Substitutions in a minibinder against RimJ

The target is the ribosomal-protein-alanine acetyltransferase RimJ.

Target sequence: MARSVFRFLSRQPESVEIASKDYLLRLPRYADYGQWYQLRSASRSFLEPWEPTWRTDEMTEGAFRSRVIRNEQEYASGQAVPLFLFRKPDEILLGGLSIGHIRRGAAQNCMIGYWMGQKFAGQGHMYEALKLTIPYIFSTLELHRIEAACIPENTRSIRLLEKAGFEREGYLRQYLKINGQWRDHLMFSLLSADAVPSRNMPL

Starting binder sequence: SMAAGLSEESKARLRELFRIYDRLAERFGDSEAGRRLRKAYKLFVLQMKMSDDPETKREYIEEMLEDLREAE

Co-folded model of the target and the binder:
Amino acid sequence: MARSVFRFLSRQPESVEIASKDYLLRLPRYADYGQWYQLRSASRSFLEPWEPTWRTDEMTEGAFRSRVIRNEQEYASGQAVPLFLFRKPDEILLGGLSIGHIRRGAAQNCMIGYWMGQKFAGQGHMYEALKLTIPYIFSTLELHRIEAACIPENTRSIRLLEKAGFEREGYLRQYLKINGQWRDHLMFSLLSADAVPSRNMPL
Amino acid sequence: SMAAGLSEESKARLRELFRIYDRLAERFGDSEAGRRLRKAYKLFVLQMKMSDDPETKREYIEEMLEDLREAE
């Protein structure tokens, strides 16, 4: 009888799924290579200004499988939760959202990064993903603070973070080498107590 | 608020959810089951507060009710 095992008592998943009616966030799998390849290839010029220079083997299946293994190891060790974002019910890959740099002890924080496939960008999908992921970060991971950094010219990302309730708190000089250039970033943060969608942001 | 935009039927189910949670929280106390229950409840509360879509809120309520009823 299923009643003898309480569901929340037996919920100790070896992997992660964050889902709603319309969306699924989960760890990458080997079988995702085909969709990932198609979406990344079609989106290269759209993503390139905002990402570190792609390695020459970036798009190979071998490199992808190695990243899947590394992602699984990072999750198992509590270092990161590197997720793909899918649309339900057909599980179409839309982009990715990673919870990285998880720090415990006095910090209890993480840094998020994300990307959208070009044809799916600007449609509100990543905002919906953040609304699913932020509760997971503050509740399931029990973290206190989420950080996100974006290049000042990336107005789409800035608006997304502001809409999700992040506050700008700093300016990071030459923070990351993006597309061959050391780029300044704006630092945004969200605290566990701030995760209330009532913050209105002027458009 | 958690209840904003919900039908009277959904509000009633939310109240039922609170009643079941309260009973389970009292029963489990500071046990491992109690700690997991409170963690699941915190997730639910944050999901409800961050959602601005009544249908999504209704889905969260039904999923949480299903979990709580299995534990009851």
């Amino acid at each position: 009888m299923a009643r003898s095992v309480f569901r929340f008592l037996s919920r100790q998943p070896e992997s992660v799924e964050i889902a709603s009616k319309d969306y699924l966030l989960r760890l990458p799998r080997y079988a995702d290579y085909g969709q990932w390849y198609q979406l990344r290839s079609a989106s290269r010029s759209f993503l390139e200004p905002w990402e570190p220079t792609w390695r020459t083997d970036e798009m190979t299946e071998g490199a992808f499988r190695s990243r899947v293994i590394r992602n699984e190891q990072e999750y198992a060790s509590g270092q990161a939760v590197p997720l793909f974002l899918f649309r339900k019910p057909d599980e179409i890959l839309l982009g990715g959202l990673s919870i990285g740099h998880i720090r415990r002890g006095a910090a209890q924080n993480c840094m998020i990064g994300y990307w959208m496939g070009q044809k799916f960008a600007g449609q509100g999908h990543m905002y919906e993903a953040l609304k699913l992921t932020i509760p997971y970060i503050f509740s399931t991971l029990e973290l206190h603070r989420i950080e996100a950094a974006c290049i000042p010219e990336n107005t789409r990302s800035i608006r997304l973070l502001e809409k999700a309730g992040f506050e700008r708190e700093g300016y990071l000089r030459q923070y990351l080498k993006i597309n061959g250039q050391w780029r300044d970033h704006l630092m945004f943060s969200l605290l566990s107590a701030d995760a209330v969608p009532s913050r209105n942001m002027p458009l | 608020s958690m209840a904003a935009g919900l039908s009277e039927e959904s509000k009633a189910r939310l109240r039922e959810l609170f009643r079941i949670y309260d009973r389970l929280a009292e029963r489990f106390g500071d046990s491992e089951a109690g700690r997991r229950l409170r963690k699941a409840y915190k997730l639910f509360v944050l999901q409800m507060k961050m959602s601005d879509d009544p249908e999504t809120k209704r889905e969260y309520i039904e999923e949480m009710l299903e979990d709580l009823r299995e534990a009851e």

Every structure and outcome here comes from computational prediction, and no affinity has been measured.

What does Phe28→Tyr/Lys39→His do to the starting binder? Phe28, in helix 1, grazes target Phe6 and Phe8. Lys39, in helix 2, lies against target Thr140 and Glu142 and hydrogen-bonds to the Thr140 backbone.

Result: Predicted affinity is lower, and the starting binder remains the parent sequence. The variant has no reliable bound structure. Histidine may lack the reach and charge that suit lysine near a glutamate, but either substitution could be responsible.

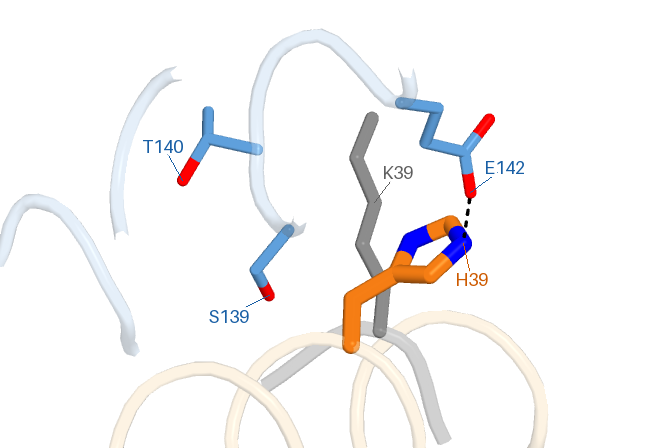
Lys39→His beside target Thr140 and Glu142, with the old side chain gray, the new one orange and target residues blue. Here and below, any dashes link polar atoms that lie close in one sampled model; the text counts only contacts that most of the models share.

How does Lys42→Ser/Met50→Ile fare? Both sit in helix 2, where Lys42 hydrogen-bonds to the backbone of target Phe138 and touches Ser139, while Met50 rests on target Lys131, Ile134 and Pro135.

Result: The pair is predicted to diminish binding. The variant's placement is uncertain, though serine is probably too short for lysine's hydrogen bond, and branched isoleucine may fit less easily than flexible methionine.

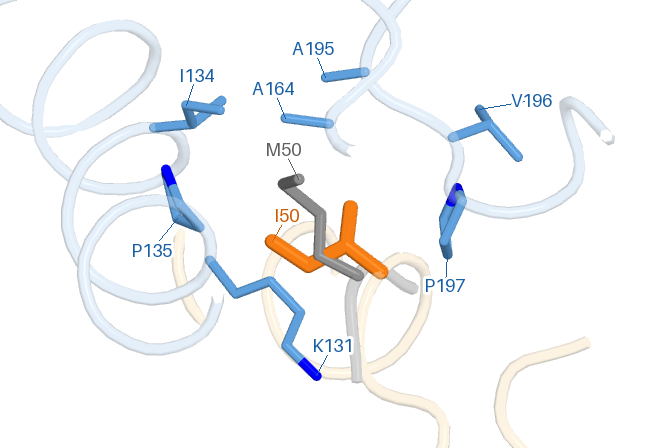
Met50→Ile, overlaid on the parent's pose, near target Lys131, Ile134 and Pro135.

What about Lys42→Tyr/Glu72→Met? Lys42 meets target Phe138 and Ser139, whereas Glu72, at the binder's C-terminus, has no lasting partner.

Result: This variant has lower predicted affinity and no dependable pose. A second loss involving Lys42 suggests that its amino group matters, although neither variant changes it alone.

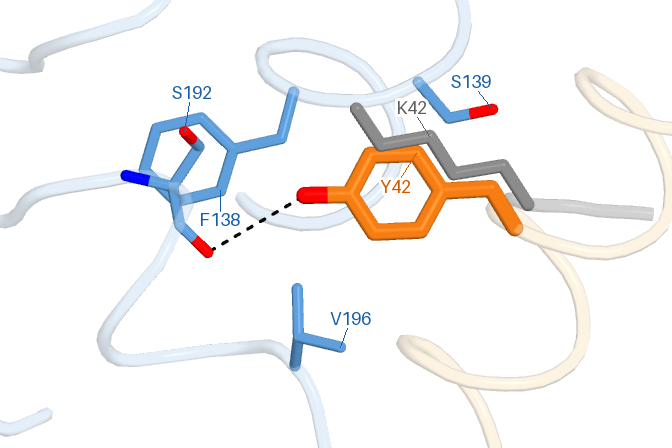
Lys42→Tyr with target Phe138, Ser139 and Val196.

What follows from Lys39→Tyr/Met50→Val? Lys39 contacts target Thr140 and Glu142, and Met50 covers the target patch around Ile134.

Result: Predicted affinity is lower. New contacts cannot be assigned with confidence, but tyrosine gives up a positive charge and valine may fall short of the patch.

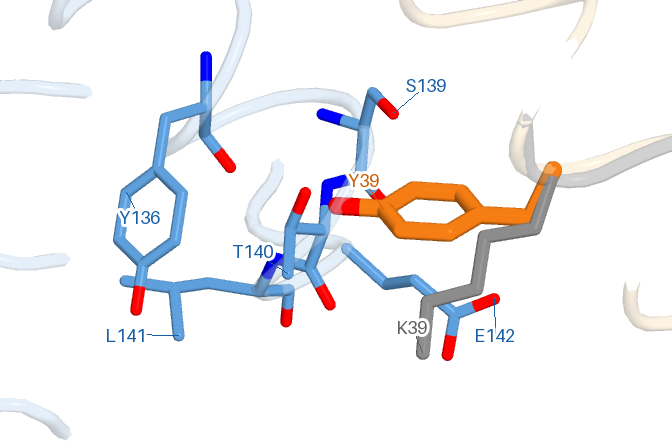
Lys39→Tyr, overlaid on the parent's pose, near target Thr140 and Glu142.

How does the binder respond to Met50→Glu/Ala71→Val? Met50 lies on target Lys131, Ile134 and Pro135, and Ala71, in helix 3, touches target Phe6 and Phe8.

Result: These substitutions are predicted to diminish binding, and no clear binding mode emerges. Despite the nearby target lysine, glutamate may be too polar for this largely nonpolar contact.

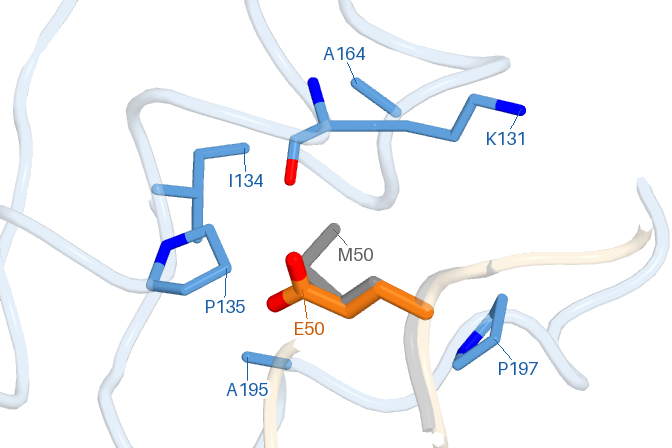
Met50→Glu, overlaid on the parent's pose, near target Lys131 and Ile134.

And Met50→Lys/Glu70→Arg? This replaces the same methionine beside target Ile134, along with a helix 3 glutamate that only brushes target Phe6.

Result: Predicted affinity is again lower, with no trustworthy pose. Lysine is long and flexible like methionine, so its charge near target Lys131 is a plausible cost, though Arg70 may contribute.

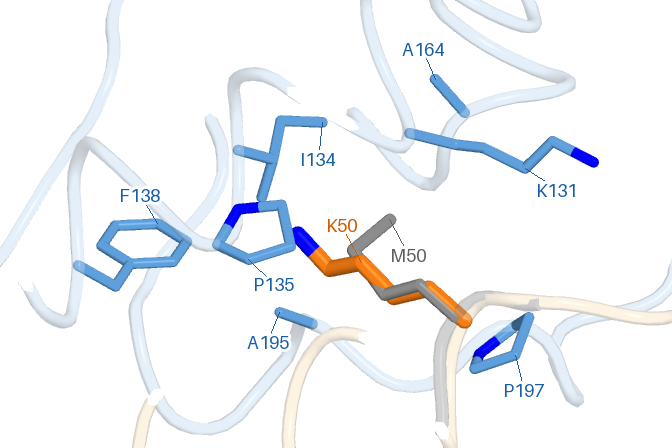
Met50→Lys, overlaid on the parent's pose, near target Lys131 and Pro135.

What happens with Arg36→Glu/Leu43→Asn, both in helix 2? Arg36 lies against target Phe8 and Leu9 and hydrogen-bonds to the Leu9 backbone. Leu43 touches target Pro135 and Ser139.

Result: Predicted affinity is higher, and this variant becomes the parent sequence. Glu36 keeps only target Phe8, while Asn43 hydrogen-bonds to target Ser139. Binder Ala71 gains target Val5, and Lys39 stops packing against target Thr140. Giving the serine a polar partner may help, but the two substitutions are not tested separately.

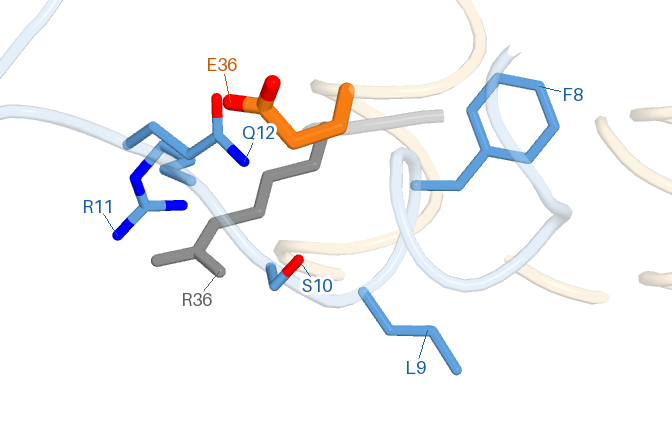
Arg36→Glu beside target Phe8 and Leu9.

Where does Val45→Phe/Ala71→Met lead? Val45, in helix 2, touches target Pro197, and Ala71 sits against target Val5 and Phe8.

Result: The pair is predicted to diminish binding sharply. The variant cannot be placed reliably. Both side chains grow, so crowding at either site is possible.

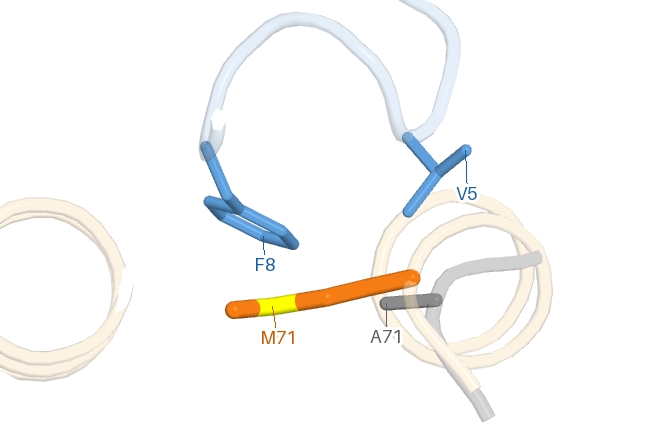
Ala71→Met, overlaid on the parent's pose, near target Val5 and Phe8.

What of Val45→Glu/Glu70→Phe? Val45 rests on target Pro197, while Glu70 now skims target Ser4.

Result: The variant's predicted affinity is lower. Glu45 still meets target Pro197, Phe70 reaches target Phe6, and binder Met2, Phe18 and Tyr41 engage target Arg199. However, binder Asp52 loses its salt bridge to target Lys131, and Ala71 leaves target Val5. These mixed changes do not clearly explain the drop.

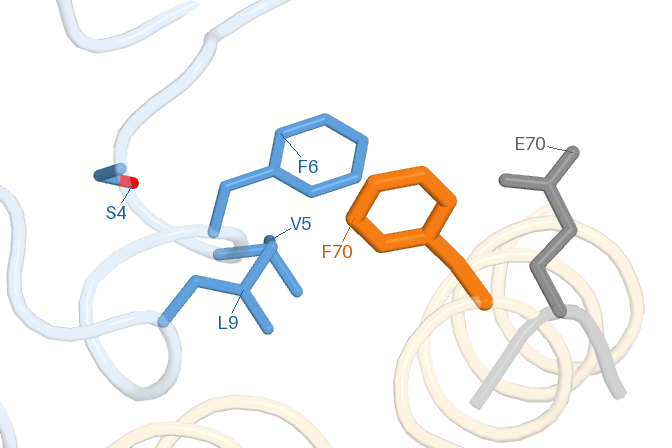
Glu70→Phe with target Ser4, Val5 and Phe6.

How does Arg15→Trp/Ala33→Ile compare with the parent sequence? Arg15, in helix 1, has faint contact with target Met201 and Leu203, as Ala33, in helix 2, does with target Leu9.

Result: Predicted affinity is about the same, so the parent sequence stays. Trp15 settles against target Leu203 and Ile33 against target Leu9, while Ala71 loses target Val5. Extra packing at these edges seems to add little.

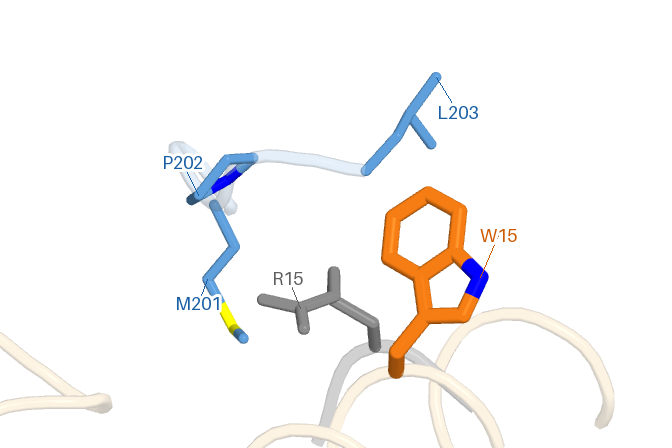
Arg15→Trp beside target Met201, Pro202 and Leu203.

What comes of Gln47→Arg/Asp67→Glu? Gln47, in helix 2, touches target Pro135. Asp67, in helix 3, forms a salt bridge with target Arg7 and contacts Phe8.

Result: The pair is predicted to boost binding greatly and enters the parent sequence. Arg47 lies along target Leu132 and Pro135 and hydrogen-bonds to the Ala19 backbone. Glu67 keeps target Phe8 without the salt bridge, and binder Asp52 and Ala71 lose their links to target Lys131 and Val5. Arginine's reach to a backbone carbonyl is an appealing explanation, though Glu67 may share the credit.

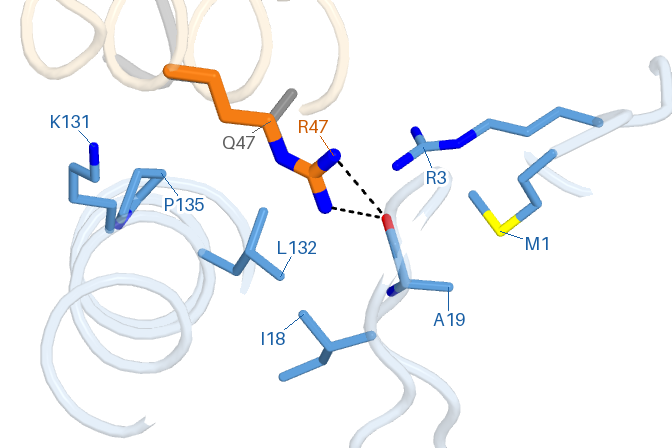
Gln47→Arg with target Ala19, Leu132 and Pro135.

What if the same positions change by Arg47→Tyr/Glu67→Asp? Arg47 spans target Ala19, Leu132 and Pro135, and Glu67 touches target Phe8.

Result: Predicted affinity is much lower, with no convincing bound arrangement. Earlier parents accommodate Asp67, so suspicion falls on tyrosine, whose rigid ring probably cannot reproduce arginine's hydrogen bond.

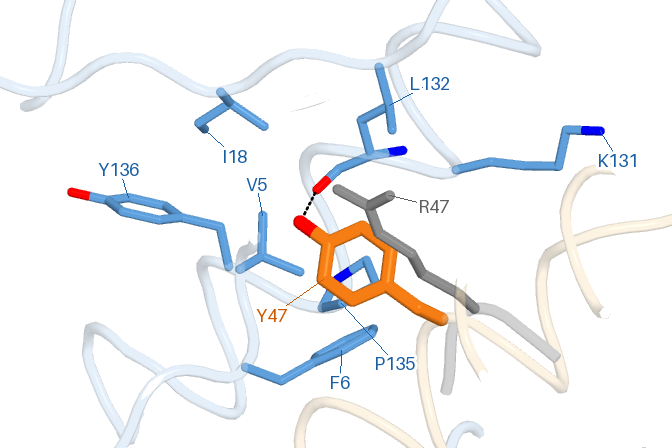
Arg47→Tyr among target Phe6, Leu132 and Pro135.

How does Glu36→Arg/Met50→Arg turn out? Glu36 contacts target Phe8, and Met50 still covers target Lys131, Ile134 and Pro135.

Result: Together they are predicted to diminish binding severely, and the pose is unresolved. Since the starting binder docks with Arg36, the likelier cause is a charged group replacing Met50.

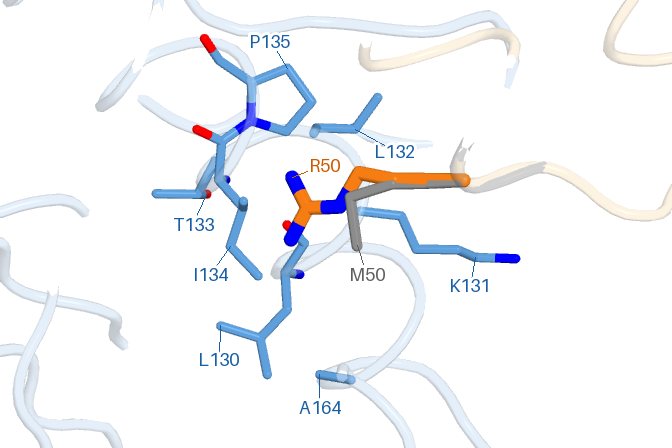
Met50→Arg, overlaid on the parent's pose, near target Lys131, Ile134 and Pro135.

What does Ala33→Ile/Glu66→Asp do? Ala33 lightly touches target Phe8 and Leu9, and Glu66, in helix 3, makes no consistent contact.

Result: Predicted affinity is essentially unchanged, and neither substitution is kept. The binder shifts, Ile33 meets target Phe6, and Asp66 stays unengaged. Binder Leu14 and Arg15 leave target Met201, perhaps offsetting the new contact.

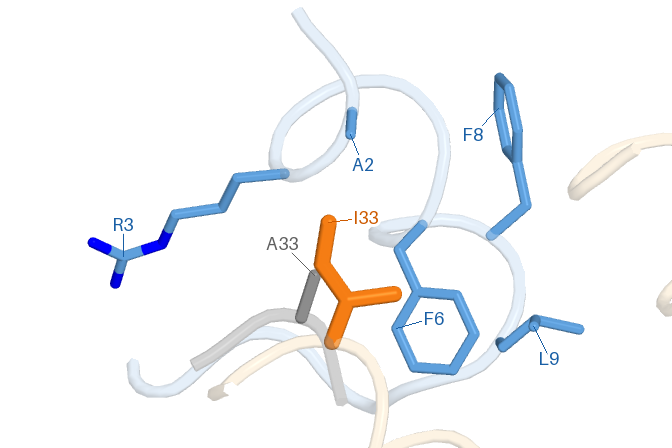
Ala33→Ile near target Phe6, Phe8 and Leu9.

What about Glu36→Arg/Val45→Met? Glu36 rests on target Phe8, and Val45 on target Pro197.

Result: Predicted affinity is higher, making this the parent sequence. In a shifted pose, Arg36 touches target Phe8 and hydrogen-bonds to the backbones of Phe8 and Leu9, while Met45 spans target Val196, Pro197 and Arg199. Binder Lys11, Phe28 and Tyr41 gain target Met201, Phe8 and Val196 respectively, and Asn43 loses its bond to target Ser139. Flexible methionine may suit this loop. Arg36 has now been both removed and restored in improved variants, so its own contribution is uncertain.

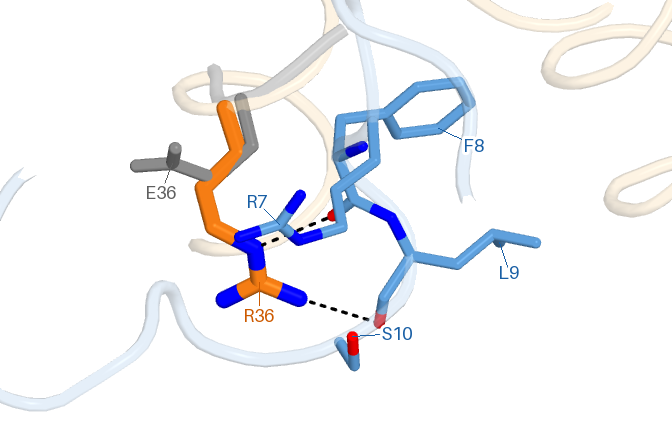
Glu36→Arg beside target Phe8 and Leu9.

What is the effect of Met45→Val/Met50→Phe? Met45 contacts target Val196, Pro197 and Arg199, and Met50 contacts target Lys131, Ile134 and Pro135.

Result: This variant has far lower predicted affinity. Val45 retains only target Pro197, and Phe50 misses target Pro135. Binder Met2 and Lys39 gain contacts, but Arg36 loses its backbone hydrogen bonds and Phe28 leaves target Phe8. Being hydrophobic seems insufficient at one or both positions, where shape probably matters too.

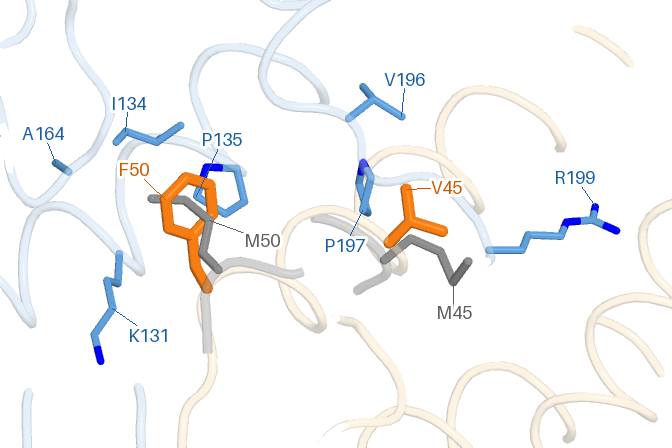
Met45→Val/Met50→Phe with target Ile134, Pro135, Val196 and Pro197.

How does Ser1→Arg/Leu14→Lys play out? The N-terminal Ser1 just reaches target Asn200, and Leu14, in helix 1, lies against target Met201.

Result: The change is predicted to diminish binding. Neither new residue holds a contact, binder Lys11 and Arg15 lose target Met201, and Phe18 loses target Arg199. Asn43 bonds to target Ser139 and Glu67 touches target Leu9, but apparently this does not make up for loosening helix 1 from the target's tail.

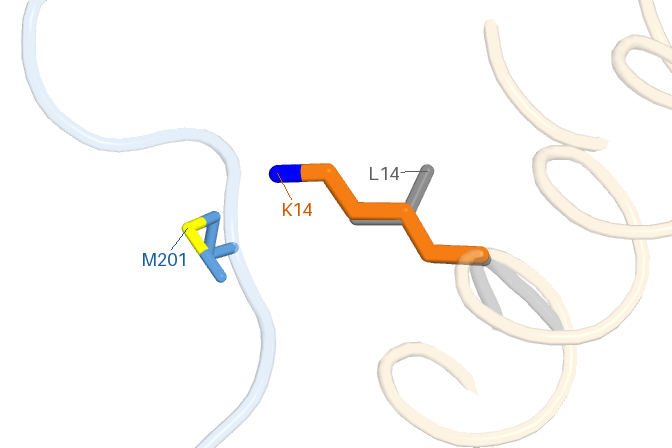
Leu14→Lys beside target Met201.

What happens with Lys11→Trp/Asn43→Phe? Lys11, in helix 1, touches target Met201, and Asn43 now sits against target Phe6.

Result: Predicted affinity is much lower. Trp11 contacts target Met201 and Pro202, while Phe43 meets target Pro135 and Ser139, bonding to the serine through its own backbone. The binder shifts and gains some other contacts, but Arg15 leaves target Met201, and target Phe8 loses both its packing with binder Phe28 and its hydrogen bond to Arg36. The larger rings may displace a more favorable arrangement.

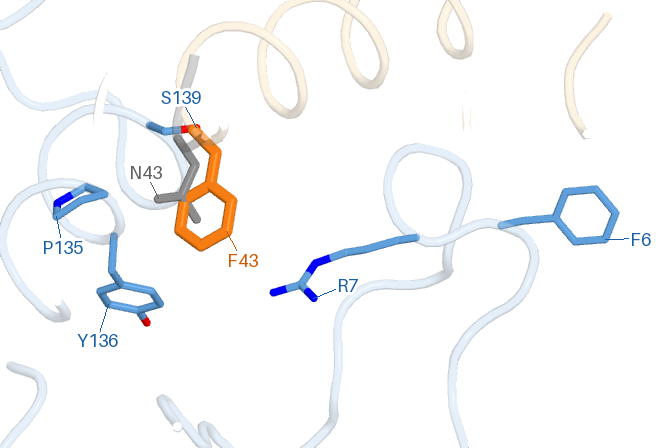
Asn43→Phe with target Phe6, Pro135 and Ser139.

The best design overall carries Leu43→Asn/Val45→Met/Gln47→Arg/Asp67→Glu, with position 36 back to arginine. Its predicted affinity is far higher than the starting binder's, and its interface is modelled with confidence.

Final binder sequence: SMAAGLSEESKARLRELFRIYDRLAERFGDSEAGRRLRKAYKNFMLRMKMSDDPETKREYIEEMLEELREAE

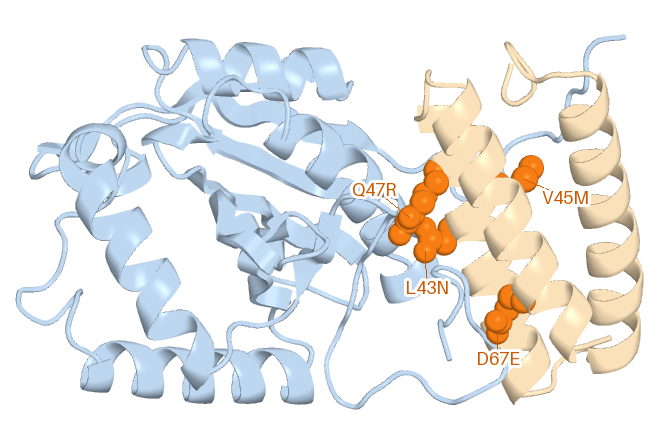
The final complex, with the target pale blue, the binder pale orange and side chains that differ from the start as orange spheres.

The predictions favor a binder whose helix 2 carries the interface with long, flexible side chains. Met50 covers target Lys131, Ile134 and Pro135, and Met45 covers target Val196, Pro197 and Arg199. Arg47 and Lys42 donate hydrogen bonds to the target backbone, as does Arg36, though glutamate is tolerated there. Lys39 pairs with target Glu142, and a small polar asparagine serves at 43.

On either side, the predictions favor holding the target's terminal loops. Binder Phe28, Glu67 and a small Ala71 gather around target Phe8, while nonpolar Leu14 and Phe18 meet target Met201.

They disfavor charged, branched or aromatic replacements for Met50, the loss of Lys39 or Lys42, aromatic rings at 43, 45 or 47, larger residues at 71 and lysine at 14. Each of these lessons comes from paired substitutions, so the blame on any single residue remains an inference.